Our starting design is a nanobody of 126 residues, set against a mostly helical patch on its target, a polymerase nucleotidyl transferase domain-containing protein from the Rhizobium/Agrobacterium group.

Here is the target: MTTRLDRRQVIERLRDDAEAVRSCGATSLYVYGSVARDEAVTTSDIDLFIDYDPASRFNAFDLIGIKLMLEKHLETPVDITTRDGLHPQLKASIEASAVRVF

And here is the starting binder: QVQLVESGGGPVEAGGSLRLSCAASGRTDSNHGMAWFRQAPGKEREFLSVLFWRVDVASIADSVKGRFTMSRDPAKITVYLQMNGLKPEDTAVYYCAAENGSSRFSVSNPEQYVDWGQGTQVTVSS

Here is the predicted structure of the unmutated complex.
């Protein structure tokens, strides 16, 4: 049983769902936290944030749906928010270390 | 201004199955998700399931998990509730509801949903 969650594999799996995420109005998807640092283990959450088109009908209901879809496909807990939803005290450091999925 | 029409209700014996349908028409391009609720006499509406339309994933309430499943017809704006192992306590009016851009975040709260169908009666006899 492996104890690490490979960053490259996580990003590849996230890209498989990119069309569905984009269809909600997302324009970018980023991974941060332990996965972005390539330090994740199989019990780690996958931390994500998106940008979205403000002219789209994207809303928080869509964000819940994206979270649930990704958790089903990745079989791992996912925390997802928007860029503006990042904790203000951590936002700059998260943005500096985040890895862009699409 | 989405019109929702439920169908497939009726009498059924305990242990039996039913499949409810909900067809949406009108302004459906803003459909973020559709949900099933039920209301037994003298009770508040109970959340059963929601389907997040754009990503095609469903969440089912714990009280019916394992017996009920929700799905959609990808060719139409139609959702289904498959109900198995029905019990007399499942007797209720079943409602379809549609989410349409609300800023609220409680998928189990009826106030999340702006459009509602007329309901379809399910009566489970022992």
């Amino acid at each position: 049983m492996t104890t690490r969650l490979d960053r490259r594999q996580v990003i590849e799996r996230l890209r498989d769902d990119a069309e569905a995420v984009r269809s909600c109005g997302a324009t970018s998807l980023y991974v941060y936290g332990s996965v972005a640092r390539d330090e994740a283990v199989t019990t780690s959450d996958i931390d994500l944030f998106i940008d979205y088109d403000p002219a789209s009908r994207f809303n928080a209901f869509d964000l819940i749906g994206i979270k649930l879809m990704l958790e089903k496909h990745l079989e791992t807990p996912v925390d997802i928010t928007t860029r503006d939803g990042l904790h203000p005290q951590l936002k700059a450091s998260i943005e500096a270390s985040a890895v862009r999925v699409f | 201004q989405v019109q929702l029409v439920e169908s497939g209700g009726g009498p059924v014996e305990a242990g039996g199955s039913l499949r409810l349908s909900c067809a949406a028409s009108g302004r459906t391009d803003s459909n973020h998700g559709m949900a099933w609720f039920r209301q037994a006499p003298g009770k508040e509406r109970e959340f059963l399931s929601v389907l997040f339309w754009r990503v095609d994933v469903a969440s089912i309430a714990d009280s019916v998990k394992g017996r009920f499943t929700m799905s959609r017809d990808p060719a139409k704006i139609t959702v289904y509730l498959q109900m198995n192992g029905l019990k007399p306590e499942d007797t209720a009016v079943y409602y379809c509801a549609a989410e349409n851009g609300s800023s609220r975040f409680s998928v189990s709260n009826p106030e999340q949903y702006v459009d509602w169908g007329q309901g379809t009666q399910v009566t489970v006899s022992s």

We number sequentially along each chain, without an antibody scheme. The binder's CDR2 lays Phe52, Val55 and Val57 along the target helix from Phe61 to Met69, while its Arg54 pairs with target Asp62. CDR1 meets the target's loop residue Arg57, and CDR3 reaches target Ala60 and Phe61.

Every structure and outcome here is computed, not measured, with effects drawn from comparing predicted interfaces. Each design is built on the best so far, the incumbent, and judged against it.

## Design 1: position 105

If we put glycine in place of Phe105 in the binder's CDR3, predicted binding goes up. The old ring's contact with target Ala60 disappears, and target Phe61 changes partners, trading binder His32 and Val50 for Ser103 and Tyr113. Perhaps the small, flexible glycine lets CDR3 settle around Phe61. This becomes the incumbent.

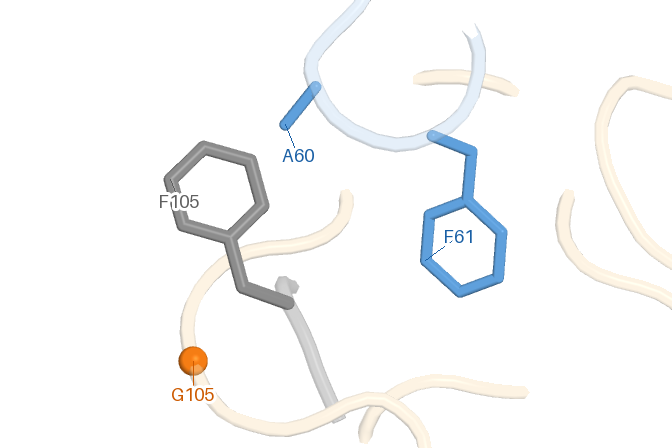
Glycine in place of Phe105 near target Ala60 and Phe61, with the old side chain gray, the new residue orange and the target's residues blue. Throughout, dashed lines are the polar contacts of just the one model drawn; only those that persist from model to model count as bonds in the text.

## Design 2: position 54

The substitution is tyrosine in place of Arg54 in CDR2, and the prediction is greatly weakened binding. The arginine rests on target Cys24, hydrogen-bonds to its backbone and forms a salt bridge with target Asp62. With tyrosine, no reliable pose emerges, plausibly because a neutral ring cannot replace that charge pair. We keep arginine.

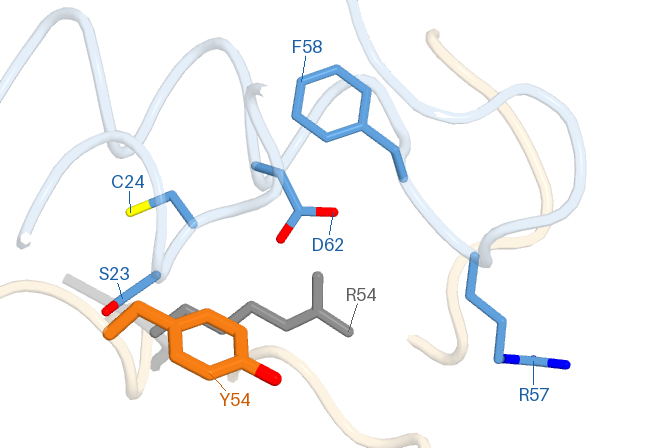
Tyrosine in place of Arg54, near target Cys24, Arg57 and Asp62.

## Design 3: positions 32 and 54

With tryptophan in place of His32 and serine in place of Arg54, we expect a far inferior binder. His32, in CDR1, hydrogen-bonds to target Asn59, Asp62 and the backbone of Arg57, so both substitutions remove partners of Asp62. The variant cannot be placed with confidence, and we cannot divide the blame. The incumbent stays.

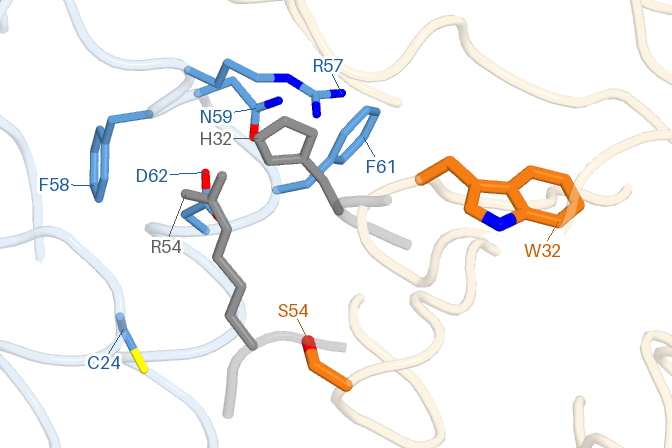
Tryptophan in place of His32 and serine in place of Arg54, near target Cys24, Arg57 and Asp62.

## Design 4: position 50

Introduced into CDR2, alanine in place of Val50 impairs predicted binding. The valine only grazes target Phe61, and alanine makes no lasting contact, while binder Asp29 gains a salt bridge to target Arg57. These contacts do not explain the loss. Valine remains.

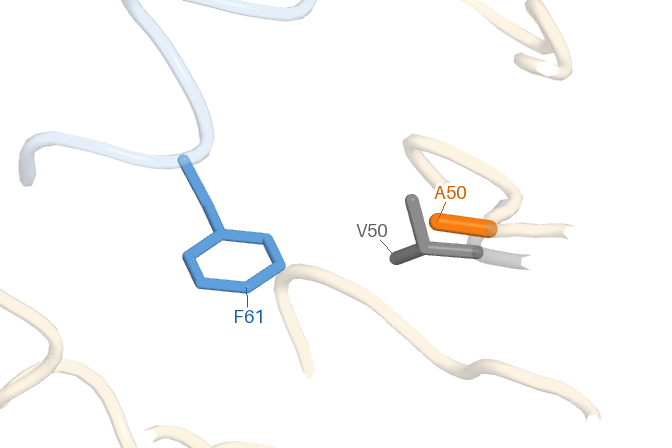
Alanine in place of Val50, near target Phe61.

## Design 5: positions 32, 99 and 109

Set arginine in place of His32, alanine in place of Glu99 and alanine in place of Asn109 against the incumbent, and the computed advantage goes heavily to the incumbent. There, His32 hydrogen-bonds around the target loop, Glu99 bonds to target Asn59 and leans on Phe61, and binder Asn109 has no stable partner. The variant's pose is too uncertain to tell us which substitution matters.

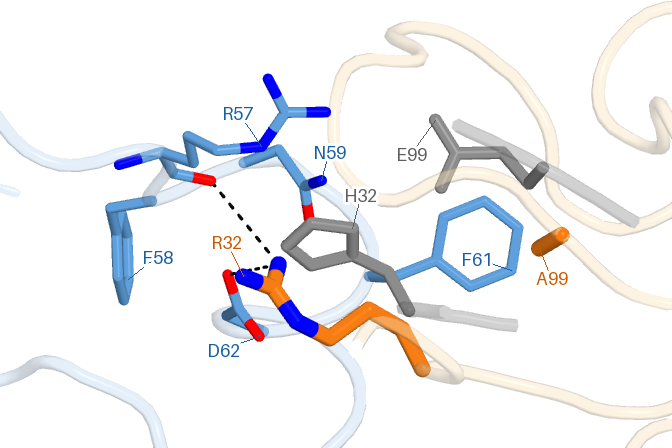
Arginine in place of His32 and alanine in place of Glu99, near target Arg57, Asn59, Phe61 and Asp62.

## Design 6: positions 102, 107 and 112

This variant carries aspartate in place of Ser102, proline in place of Val107 and glycine in place of Gln112, all in CDR3, and its predicted affinity increases. Proline keeps valine's contact with target Phe61 and also reaches Ile64. Binder position 102 still just brushes target Asn59, while position 112 loses its faint touch on Phe61. The wider nonpolar contact may help, though nothing isolates it. All three carry forward.

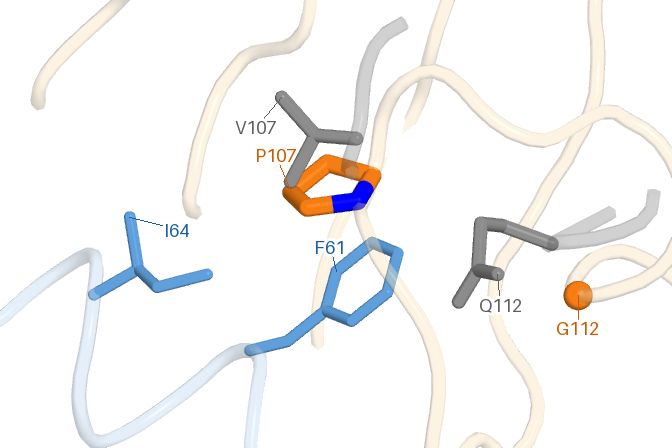
Proline in place of Val107 and glycine in place of Gln112, near target Phe61 and Ile64.

## Design 7: position 52

If we put leucine in place of Phe52 in CDR2, predicted binding drops sharply. The phenyl ring spans target Phe61, Ile64, Gly65 and Leu68, whereas leucine reaches only Phe61 and Gly65. Glycine leaves an open spot on a helix, which this ring seems well shaped to cover. A new salt bridge from binder Asp102 to target Arg57 does not compensate, so phenylalanine stays.

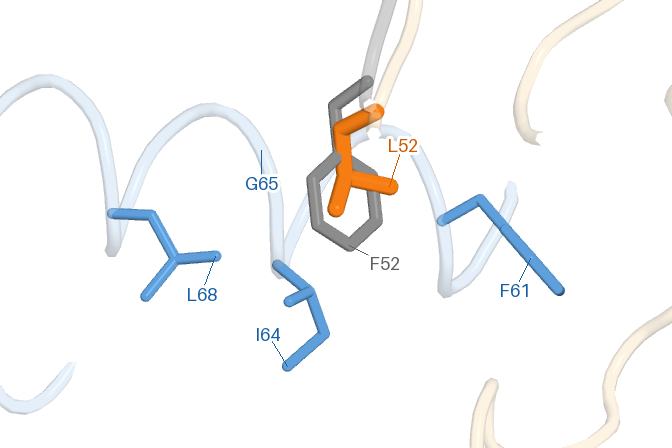
Leucine in place of Phe52, near target Phe61, Ile64, Gly65 and Leu68.

## Design 8: position 30

The substitution is aspartate in place of Ser30 in CDR1, and the prediction is essentially unchanged binding. Aspartate keeps serine's contact with target Arg57 and adds a salt bridge. The cost of drawing both charges out of water may cancel their attraction. The incumbent keeps its serine.

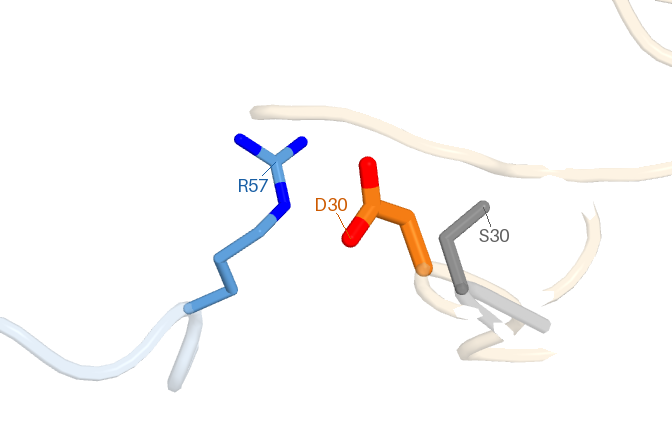
Aspartate in place of Ser30, beside target Arg57.

## Design 9: positions 52, 57 and 99

With tryptophan in place of Phe52, asparagine in place of Val57 and glutamine in place of Glu99, the binder is predicted to be much poorer. It finds no convincing pose. Tryptophan may be too bulky over target Gly65, and asparagine brings a polar group where valine meets target Leu68 and Met69. Glutamine removes a charge beside target Asn59. We cannot separate these effects, and none of the substitutions is kept.

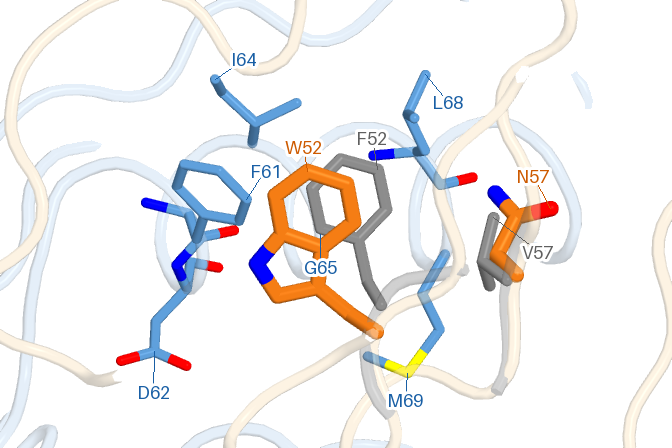
Tryptophan in place of Phe52 and asparagine in place of Val57, laid onto the earlier pose near target Phe61, Gly65, Leu68 and Met69.

## Design 10: positions 54, 103 and 105

Introduced together, serine in place of Arg54, isoleucine in place of Ser103 and serine in place of Gly105 severely impair predicted binding. The binder loses the charge that pairs with target Asp62 and adds bulk where CDR3 approaches target Ala60 and Phe61. Either could hurt, but we have no trustworthy pose to check. The incumbent stands.

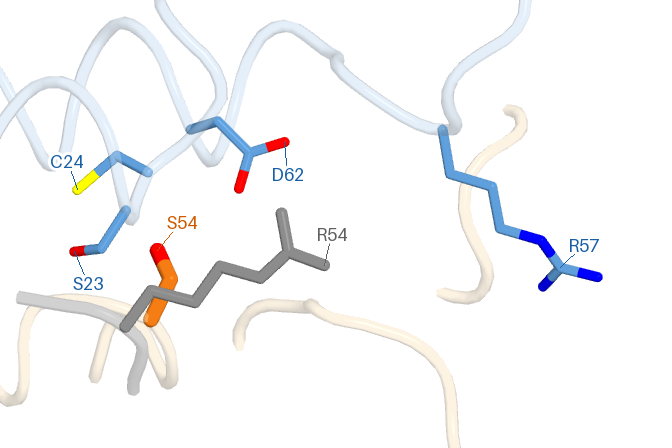
Serine in place of Arg54, near target Ser23, Cys24, Arg57 and Asp62.

## Design 11: position 52

Compare valine in place of Phe52 with the incumbent, and the incumbent holds a large predicted advantage. Of the ring's target partners, valine retains only Gly65, and binder Val57 lets go of target Met69. Binder Val50, Arg54 and Ser59 pick up target Phe61, the Ser23 backbone and Leu68, respectively, but these scattered gains apparently cannot replace the ring.

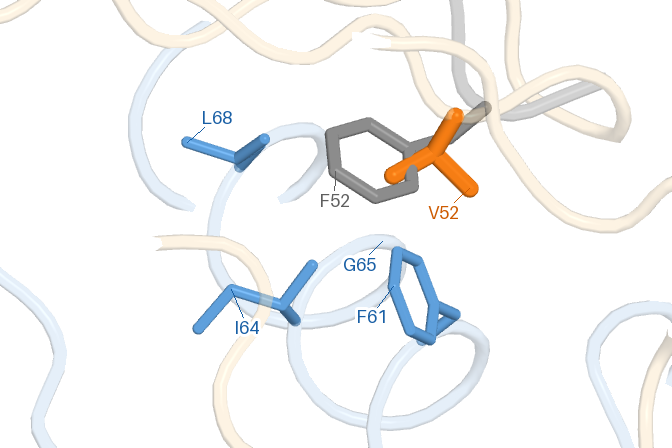
Valine in place of Phe52, near target Phe61, Ile64, Gly65 and Leu68.

## Design 12: positions 52 and 59

This variant has glycine in place of Phe52 and threonine in place of Ser59, and its computed affinity decreases steeply. Its placement is unresolved. Binder Ser59 only skims target Leu68, so removing the ring from the target helix is the likelier cause, although threonine is not tested alone. We keep neither.

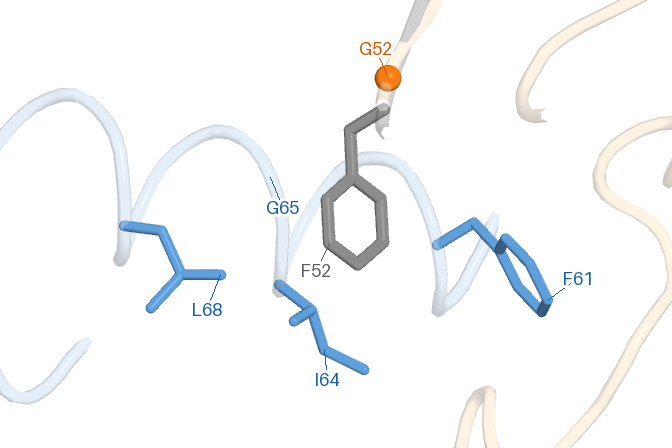
Glycine in place of Phe52, laid onto the earlier pose near target Phe61, Ile64, Gly65 and Leu68.

## Design 13: positions 30, 54 and 55

If we put glycine in place of Ser30, histidine in place of Arg54 and aspartate in place of Val55, predicted binding falls a long way. Glycine removes the side chain touching target Arg57. Histidine is shorter than arginine and mostly neutral, a doubtful partner for target Asp62, and aspartate puts charge where valine covers target Gly65 and Met69. Without a dependable pose, these remain possible causes. The incumbent is unchanged.

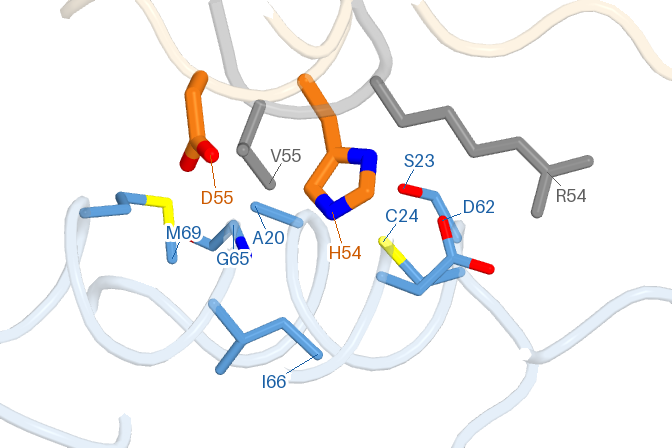
Histidine in place of Arg54 and aspartate in place of Val55, laid onto the earlier pose near target Cys24, Asp62, Gly65 and Met69.

## Design 14: position 52

The substitution is arginine in place of Phe52, and the prediction is far weaker binding. A flexible, charged chain replaces the ring lying among target Phe61, Ile64 and Leu68, and no clear binding arrangement results. Those nonpolar neighbors probably offer the charge nothing in exchange for water. We retain phenylalanine.

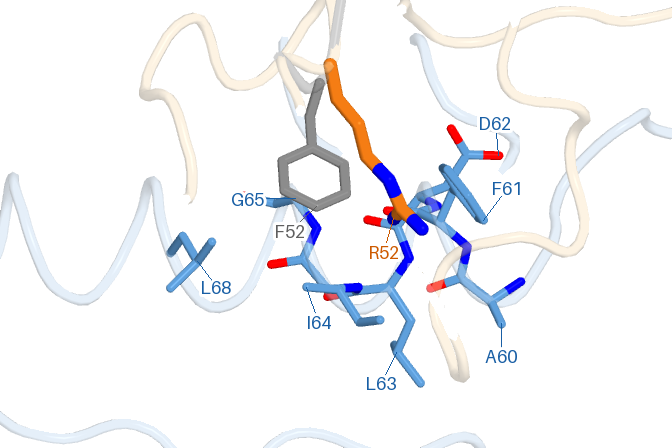
Arginine in place of Phe52, laid onto the earlier pose near target Phe61, Ile64, Gly65 and Leu68.

## Design 15: positions 32 and 99

With arginine in place of His32 and alanine in place of Glu99, we expect a far superior binder. Where histidine touches target Arg57 and hydrogen-bonds to Asp62, arginine forms a salt bridge with Asp62, bonds to the backbone of target Ser56 and Arg57, and lies against Phe61. Alanine gives up glutamate's hydrogen bond to target Asn59 but still touches Phe61.

CDR3 adjusts too. Binder Asn100 and Ser103 take over from Gly101 in making backbone hydrogen bonds to target Asn59, and binder Asp102 pairs with target Arg57. Both substitutions carry forward and share the credit.

Recall that design 5 contains this same pair and fares badly. It also replaces binder Asn109 and lacks the substitutions from design 6, and either difference could explain the reversal.

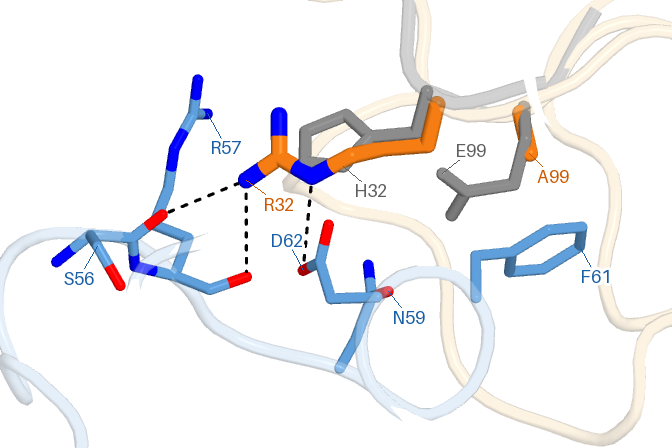
Arginine in place of His32 and alanine in place of Glu99, near target Ser56, Arg57, Asn59, Phe61 and Asp62.

## Design 16: positions 52, 112 and 113

Introduced into this binder, valine in place of Phe52, valine in place of Gly112 and leucine in place of Tyr113 greatly impair modelled binding. All three positions lose touch with target Phe61, and position 52 also loses target Leu68. The pose shifts, bringing binder Ala35 and Val50 onto Phe61, while binder Arg32 leaves that ring and Arg54 loses its salt bridge to target Asp62. We stay with the incumbent.

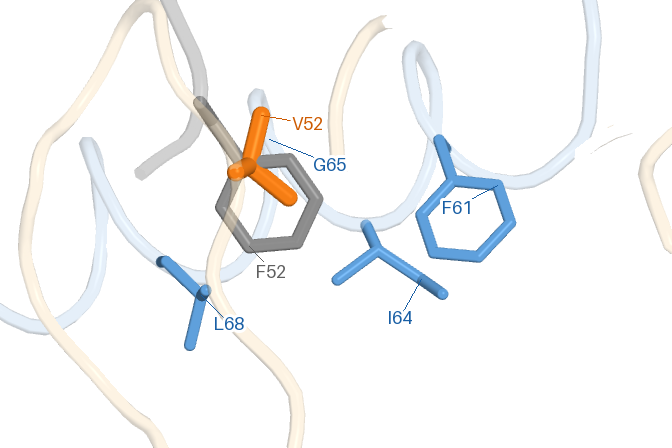
Valine in place of Phe52, beside target Phe61, Ile64, Gly65 and Leu68.

## Design 17: positions 30, 52 and 103

Weigh proline in place of Ser30, tyrosine in place of Phe52 and tryptophan in place of Ser103 against the incumbent, and the prediction strongly favors the incumbent. The variant has no credible pose. Proline may constrain CDR1 near target Arg57, tyrosine's hydroxyl may fit poorly against the helix, and tryptophan may crowd the spot where serine meets target Asn59 and Phe61. No single cause is isolated.

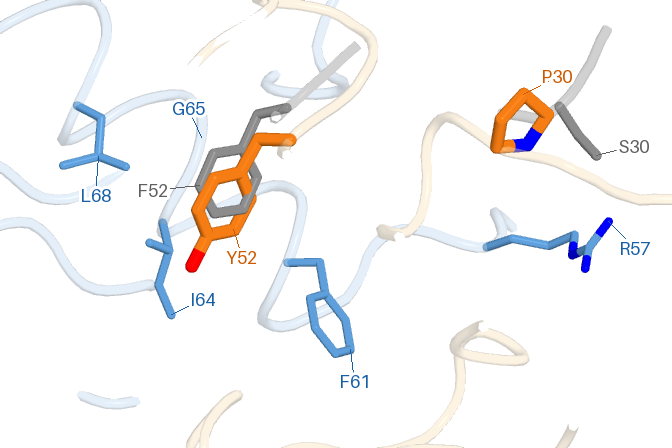
Tyrosine in place of Phe52 and proline in place of Ser30, near target Arg57, Phe61, Ile64, Gly65 and Leu68.

## What this target wants

The best overall is design 15, predicted to bind far better than our starting point. It carries Arg32, Ala99, Asp102, Gly105, Pro107 and Gly112.

Here is its sequence: QVQLVESGGGPVEAGGSLRLSCAASGRTDSNRGMAWFRQAPGKEREFLSVLFWRVDVASIADSVKGRFTMSRDPAKITVYLQMNGLKPEDTAVYYCAAANGDSRGSPSNPEGYVDWGQGTQVTVSS

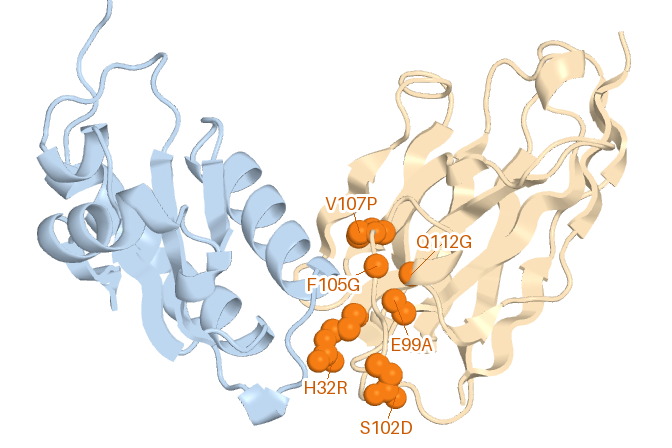
The whole final complex, with the target pale blue, the binder pale orange and the side chains that differ from the start as orange spheres.

So what do the predictions favor? Along the target helix, they favor a fitted nonpolar surface, with binder Phe52 over target Gly65 and binder Val55 and Val57 toward target Met69. Around target Phe61, they favor compact binder residues, Ala99, Ser103 and Pro107, alongside Tyr113, with glycine at 105.

At the polar edge, they favor long, positive side chains, with binder Arg32 and Arg54 both pairing with target Asp62. Nearby, the CDR3 backbone bonds to target Asn59, and binder Asp102 meets target Arg57. Several of these residues arrive in groups, so the support is for the combination.

Above all, the predictions discourage replacing binder Phe52 or Arg54, since every design that does so fares far worse. They also argue against trimming binder Val50, and against assuming that an extra salt bridge, such as the one from position 30, must help.